# A nanobody against toxin CcdB, change by change

The starting design is a nanobody (VHH) modelled against the toxin CcdB from Acetobacteraceae, which it meets with both its CDR loops and its framework. All structures and binding outcomes here are computed predictions, not measurements.

Target sequence: MARLDVYPMPGKRRAGYVVDVQAELLSKLATRMVVPLIPASDAPPPISELNPIIEIQDVPHVFLTQALASIPVSELRKPICSIDTHHDSITRALDVLFVGF

Starting nanobody: QVQLQESGGGLVEAGGSLRLSCLGSGLISSFFFVGWFRQAPGKEREFVASIDPRIGSTNYADSVKGRFTISRDNAKNTVYLQMSSLKPEDTAVYYCAGFAIMDGVVWGQGTQVTVSS

This is the structural model for those sequences.
């Protein structure tokens, strides 16, 4: 598992995904910090740089940074893709959450 | 899993008012947002309004600002949409939705609102 890998939403199958945003150095922990990806059609309008839009399989999703959560590693099954190409926008969103700018 | 159930839809004359309710089977304060979406025949579903049920902050589509008010009553586990100054263009099926990491996006069944001229 690698930072910015995308997994199906945990638990029962639901629309959307989670993104692993935890540093790879910390891969021995029993939990991962994740941010949900929700189809844009199912979400309120995105908040500026906090909620970048990321396409997964050609469907726009909201990166819902304010819903950052810790989940057990056992909830993370097989990754479907990586969004490492969105590294800059994701880093900026996390900075907005934690630092404000 | 929390379930959402809408009520309060119906037929109303233009310029009238209607109050929709969205009742949760579990704690709505567990959602990061609860919101209203609507879909008119032949149109795509569109966002209407949302509330963060924990802190009460709200967001509105431009088409409804000043006419619609979203609110919550956490003790009754309910989110309300007060619709005023209704127009025929507001005719749609109104859906309540919420998001929590444990539940994903949860949708209600929808309630019909019809605004006659």
């Amino acid at each position: 598992m690698a930072r910015l890998d995308v997994y199906p939403m945990p638990g029962k199958r639901r629309a959307g995904y989670v993104v692993d945003v935890q540093a790879e150095l910390l891969s021995k922990l029993a939990t991962r910090m994740v941010v949900p990806l929700i189809p844009a059609s199912d979400a309120p309008p995105p908040i500026s740089e906090l909620n970048p839009i990321i396409e997964i399989q050609d469907v726009p999703h909201v990166f819902l940074t304010q819903a950052l959560a810790s989940i057990p590693v056992s909830e993370l099954r097989k990754p479907i893709c990586s969004i490492d190409t969105h590294h800059d926008s994701i880093t900026r969103a996390l900075d907005v959450l934690f630092v404000g700018f | 899993q929390v379930q959402l159930q809408e009520s309060g839809g119906g037929l109303v004359e233009a310029g009238g008012s209607l109050r929709l309710s969205c009742l949760g089977s579990g704690l709505i304060s567990s959602f990061f947002f609860v919101g209203w979406f609507r879909q008119a025949p032949g149109k795509e579903r569109e966002f209407v309004a949302s509330i963060d049920p924990r802190i009460g902050s709200t967001n509105y589509a431009d088409s409804v600002k000043g006419r619609f008010t979203i609110s919550r009553d956490n003790a009754k586990n309910t989110v309300y949409l007060q619709m005023s100054s209704l127009k025929p263009e507001d005719t749609a099926v109104y859906y309540c939705a919420g998001f929590a990491i444990m539940d994903g996006v949860v949708w209600g069944q929808g309630t019909q609102v019809t605004v006659s001229s």

Numbering runs sequentially along each chain, without an antibody scheme. In CDR3, binder F99 rests against a hydrophobic patch of target M9, P36, I38 and L64, and binder I101 also meets that proline. Binder F33, F37, F47 and S50 line the target stretch from D42 to P45. Target D42 forms a salt bridge with binder R45 and lies against binder V105 and W107. Binder F32 touches target A67, while binder Q1 and the backbone of binder D103 hydrogen-bond to target R14.

## V105T

Is V105T likely to hurt the interaction with the target?

Prediction: No, it probably stays about the same. The CDR3 valine rests against target D42, whereas the similarly sized, more polar threonine only grazes target R13, I38 and D42. Binder S50 also loses contact with target P44. The starting design remains the running best.

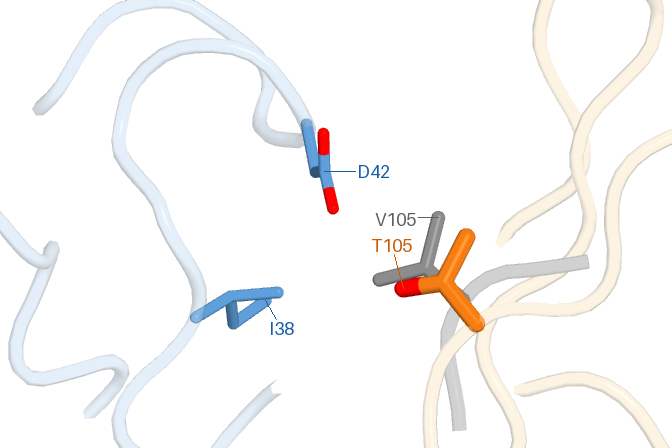
V105T beside target I38 and D42, with the old side chain gray, the new one orange and target residues blue. The close-ups each come from a single predicted structure, whose polar contacts are dashed; only those that persist from model to model count as bonds in the text.

## S50L

How would you characterise the binding outcome of S50L?

Prediction: Impaired binding. Both serine and leucine at this CDR2 position touch target P44, so the added bulk finds no new partner, and binder V105 loses contact with target D42. The larger side chain may nudge the interface out of place. Serine stays.

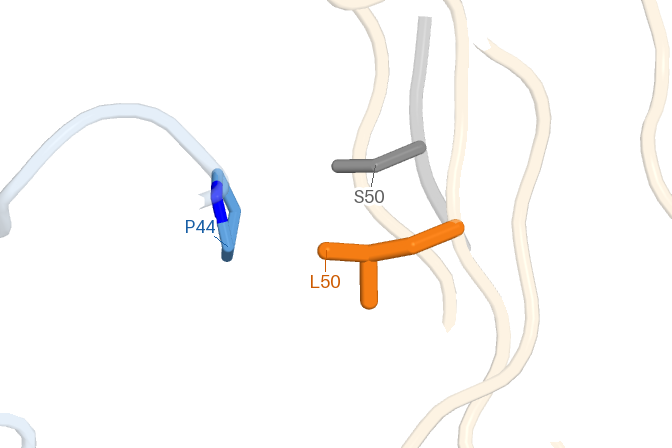
S50L beside target P44.

## S50M + F99L

Does the S50M + F99L variant enhance binding?

Prediction: No, it greatly reduces binding. In the running best, binder S50 touches target P44 and binder F99 covers the hydrophobic patch. The variant cannot be placed reliably, so its contacts are unknown. Leucine may cover too little or methionine may crowd the proline, but their effects cannot be separated. Neither is kept.

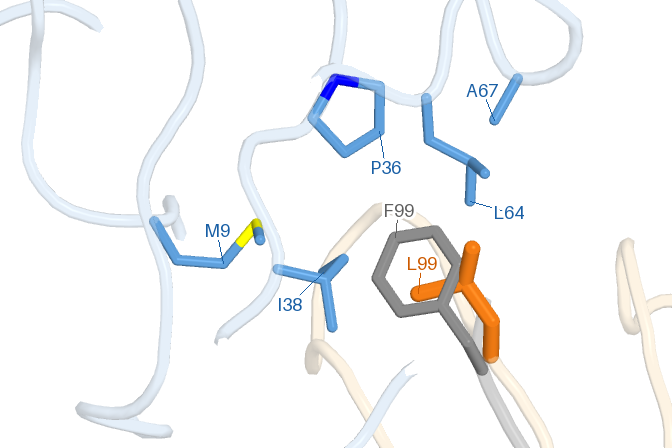
F99L with target M9, P36, I38, L64 and A67.

## F32R + S50G

Could you tell me whether F32R + S50G is likely to hurt the interaction?

Prediction: Yes, it likely hurts it badly. A charged chain replaces the CDR1 ring against target A67, and glycine removes the side chain beside target P44. No dependable bound arrangement emerges to show which matters more, and both changes are dropped.

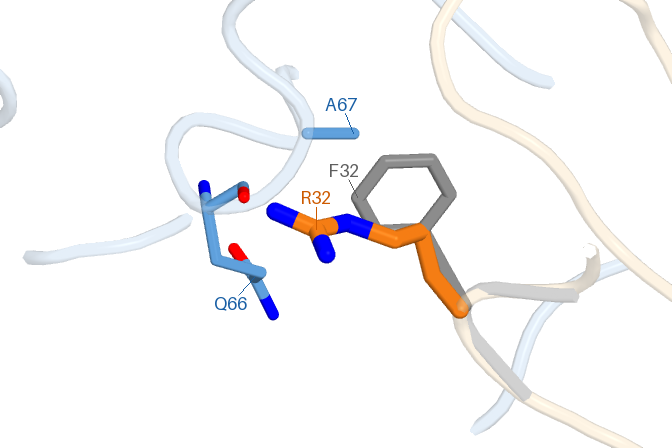
F32R near target Q66 and A67, with the variant laid onto the earlier design's pose.

## F99W

What is the binding outcome of F99W?

Prediction: Severely impaired binding. Phenylalanine fits against target M9, P36, I38 and L64, while the tryptophan variant has no trustworthy placement. As this change comes alone, being aromatic appears insufficient here, and the larger ring system may not fit. Binder F99 stays.

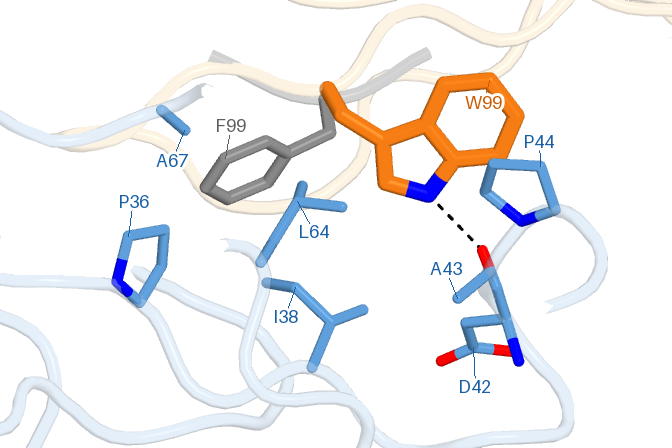
F99W with target P36, I38, D42, A43, P44, L64 and A67.

## F33Y + A100S

Does F33Y + A100S strengthen binding to the target?

Prediction: Yes, it enhances binding. In CDR1, phenylalanine touches only target P44. Tyrosine keeps that contact, reaches target A43 and hydrogen-bonds to the backbone of target D42. Binder position 100 has no steady contact as either alanine or serine. The tyrosine hydroxyl is a plausible source of the gain, though neither change is tested alone. Both enter the running best.

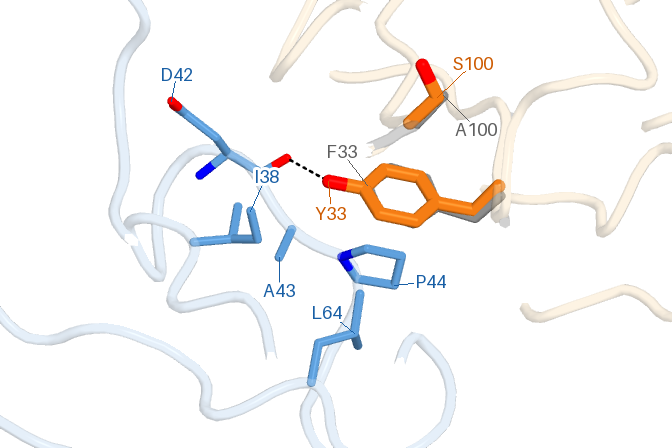
F33Y + A100S with target I38, D42, A43, P44 and L64.

## F32I + Y33D

Is F32I + Y33D likely to weaken the interaction?

Prediction: Yes, probably by a wide margin. The binder gives up the rings that meet target A67 and target D42 to P44, and its position becomes uncertain. Aspartate may be too short for tyrosine's hydrogen bond and may be repelled by target D42, although isoleucine could also contribute. The pair is discarded.

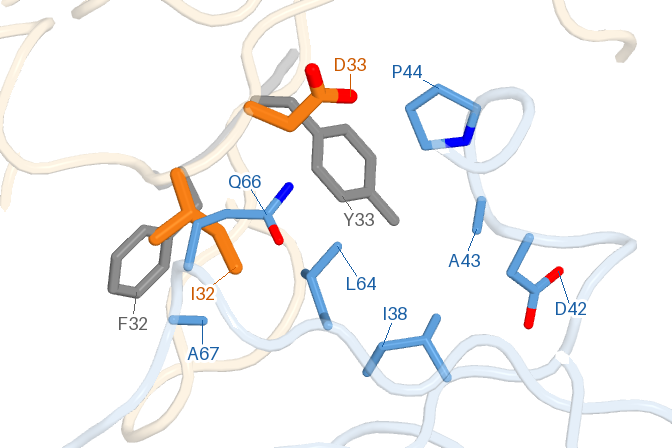
F32I + Y33D with target D42, A43, P44, Q66 and A67.

## Y33K + I101A

How does binding fare with Y33K + I101A?

Prediction: It is greatly impaired. In the running best, binder Y33 bonds to the target D42 backbone, and binder I101 touches target P36 and A69. The variant yields no reliable complex. Lysine might seem suited to a nearby aspartate, but it lacks tyrosine's flat ring, and alanine sheds hydrophobic surface. Either could be costly, and neither is kept.

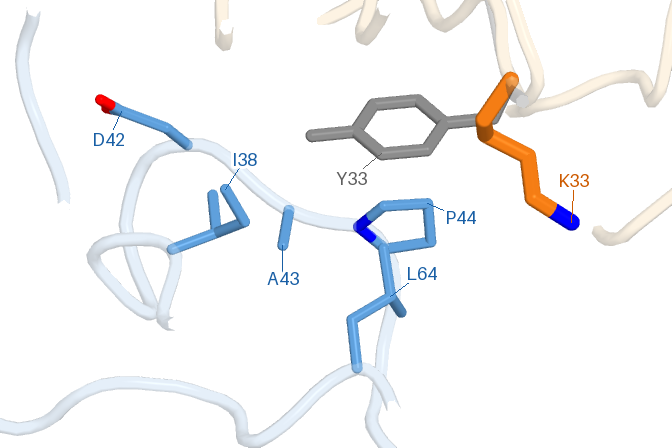
Y33K near target D42, A43 and P44, with the variant laid onto the earlier design's pose.

## V105L

Does the V105L variant enhance binding?

Prediction: No, binding is essentially unaltered. Valine now touches target I38 and D42, while leucine meets only the aspartate. Binder N59 gains contact with target P45, and binder R45 loses a hydrogen bond to the backbone of target S41. These shifts may offset each other. Valine stays.

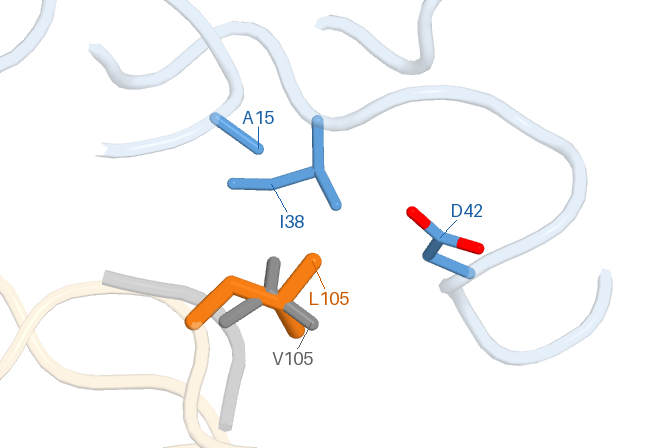
V105L with target A15, I38 and D42.

## F32L + I101F

Would F32L + I101F hurt the interaction?

Prediction: Yes, it likely does. Leucine keeps the contact with target A67 and adds target Q66. Phenylalanine keeps target P36 and A69 and extends to target V18, V34 and I71. This broader footprint does not explain the decline, but it shows that touching more residues need not mean a better fit. The running best stands.

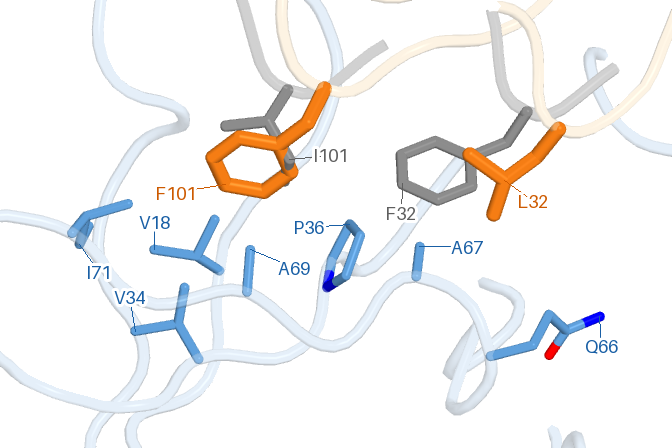
F32L + I101F with target V18, V34, P36, Q66, A67, A69 and I71.

## F99I + G104F

How would you describe the effect of F99I + G104F on binding?

Prediction: Severely impaired binding. A branched side chain replaces the ring on the hydrophobic patch, and a bulky ring replaces a glycine that only brushes target R14. Poorer packing or a distorted CDR3 could be responsible, but the modelled complex is too uncertain to tell. Both changes are dropped.

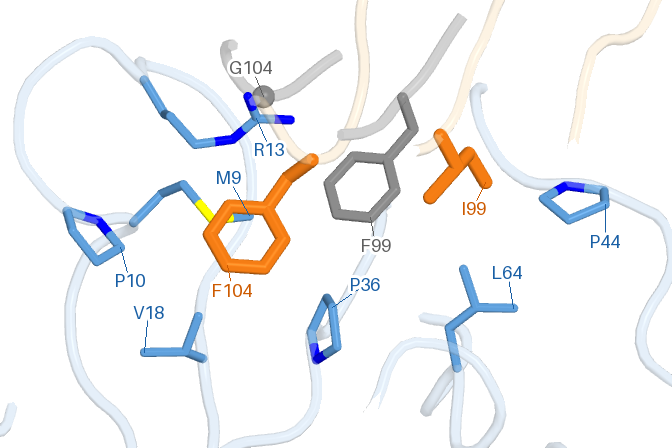
F99I + G104F with target M9, P10, R13, V18, P36, P44 and L64.

## F32H

Does F32H improve binding to the target?

Prediction: Yes, it enhances binding. Histidine lies against target A67 just as phenylalanine does, while binder I101 loses contact with target P36. The contacts do not account for the gain, though a smaller, more polar ring may suit this spot. F32H joins F33Y + A100S in the running best.

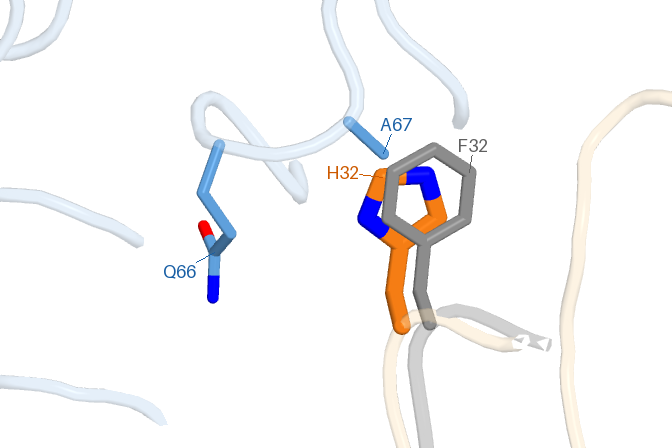
F32H beside target Q66 and A67.

## I101D

Is I101D likely to harm the interaction?

Prediction: Yes, it likely harms it greatly. Isoleucine sits against target A69, whereas aspartate only skims target A67 and A69. A carboxylate is costly to remove from water, and these alanines offer no countercharge, which probably explains the loss. Isoleucine stays.

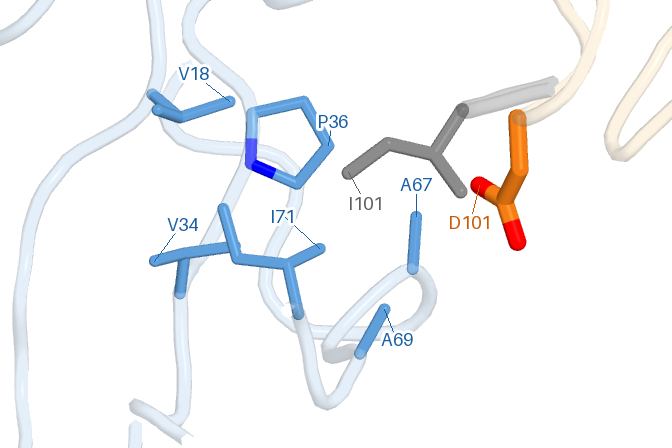
I101D with target V18, V34, P36, A67, A69 and I71.

## H32L + Y33F

What happens to binding with H32L + Y33F?

Prediction: It is sharply impaired. Leucine replaces the ring at target A67, and phenylalanine lacks the hydroxyl for bonding to the target D42 backbone. No credible binding mode emerges, although each residue allows one in an earlier design, so the combination or its context may matter. Neither change is kept.

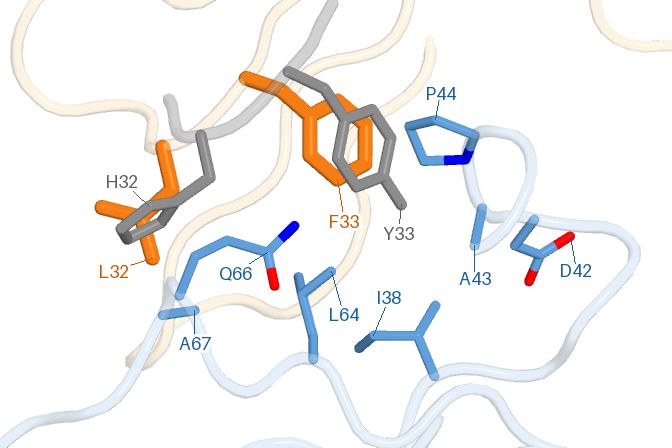
H32L + Y33F with target D42, A43, P44, Q66 and A67.

## F99V

Does the F99V variant bind the target better?

Prediction: No, binding is much reduced. Valine is probably too short to span target M9, P36, I38 and L64 as phenylalanine does, and the variant finds no settled position. Together with F99W, this suggests that the patch selects for size and shape. Phenylalanine stays.

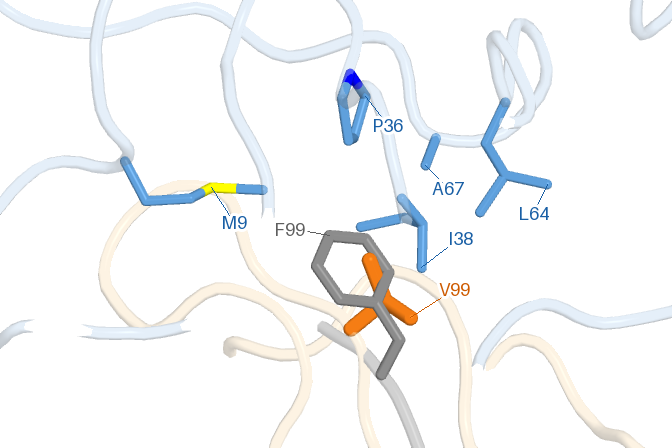
F99V with target M9, P36, I38, L64 and A67.

## S50F + F99L

Should S50F + F99L be expected to hurt the interaction?

Prediction: Yes, and severely. The pair adds bulk beside target P44 and removes the ring from the hydrophobic patch, leaving no reliable contacts to read. Earlier single changes suggest that both positions are sensitive, so either could contribute. The running best is unchanged.

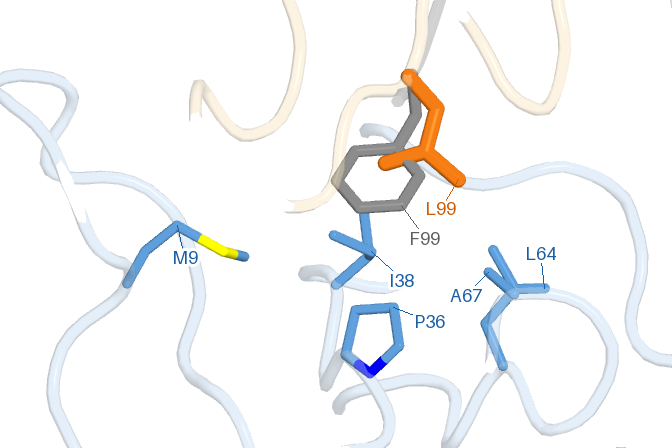
F99L among target M9, P36, I38, L64 and A67.

## H32V + F99E

How would you characterise binding after H32V + F99E?

Prediction: Greatly impaired binding. Valine replaces the ring at target A67, and glutamate puts a charge where phenylalanine meets the nonpolar patch. That charge looks unfavorable, but with paired changes and an uncertain structure, the cause remains an inference. Both are discarded.

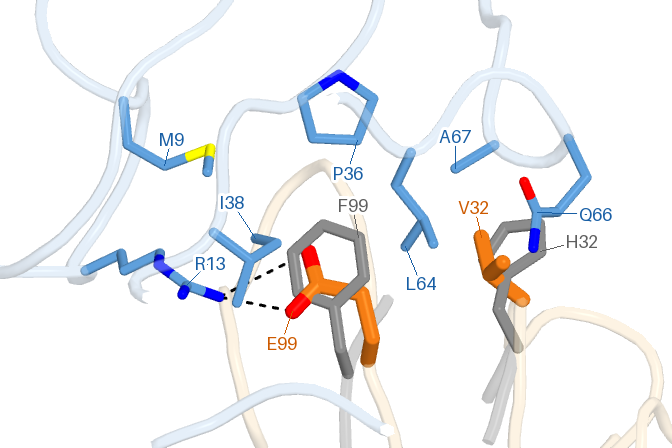
H32V + F99E with target M9, R13, P36, I38, L64, Q66 and A67.

## The final design

The overall best carries F32H + F33Y + A100S. It is predicted to bind far better than the starting design, and its interface is modelled with confidence.

Final nanobody: QVQLQESGGGLVEAGGSLRLSCLGSGLISSFHYVGWFRQAPGKEREFVASIDPRIGSTNYADSVKGRFTISRDNAKNTVYLQMSSLKPEDTAVYYCAGFSIMDGVVWGQGTQVTVSS

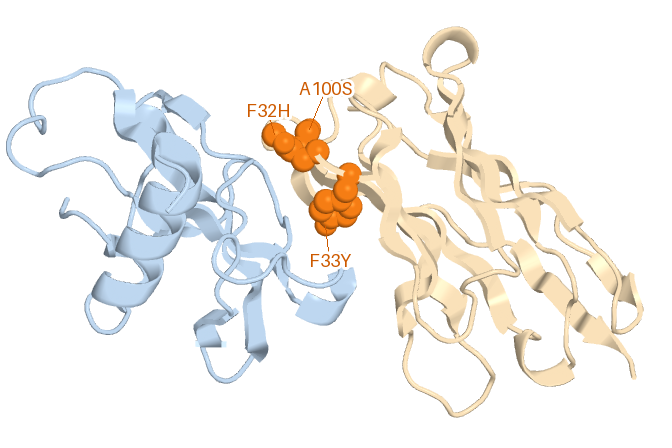
The whole final complex, with the target pale blue, the binder pale orange and the side chains that differ from the start as orange spheres.

## What does this target want from a binder?

The predictions favor phenylalanine at binder position 99, against target M9, P36, I38 and L64. In CDR1, they favor histidine at 32 beside target A67, and tyrosine at 33, which lies along target A43 and P44 and bonds to the target D42 backbone. Binder S100 accompanies that tyrosine, with its own contribution unresolved. A small serine suits binder position 50 and a nonpolar isoleucine suits 101, while 105 accepts valine, threonine or leucine.

The framework also carries the modelled interface, though no variant tests it. Binder R45 pairs with target D42, binder F37, F47 and W107 line target D42 to P45, and binder Q1 bonds to target R14, as does the backbone of CDR3 residue M102.

The predictions argue against replacing binder F99, adding bulk at 50 or placing a negative charge at 101. Variants that lose a ring at binder position 32 or 33 also fare worse, though always alongside another change. Overall, they favor side chains that match the local shape and polarity over those that simply reach more of the target.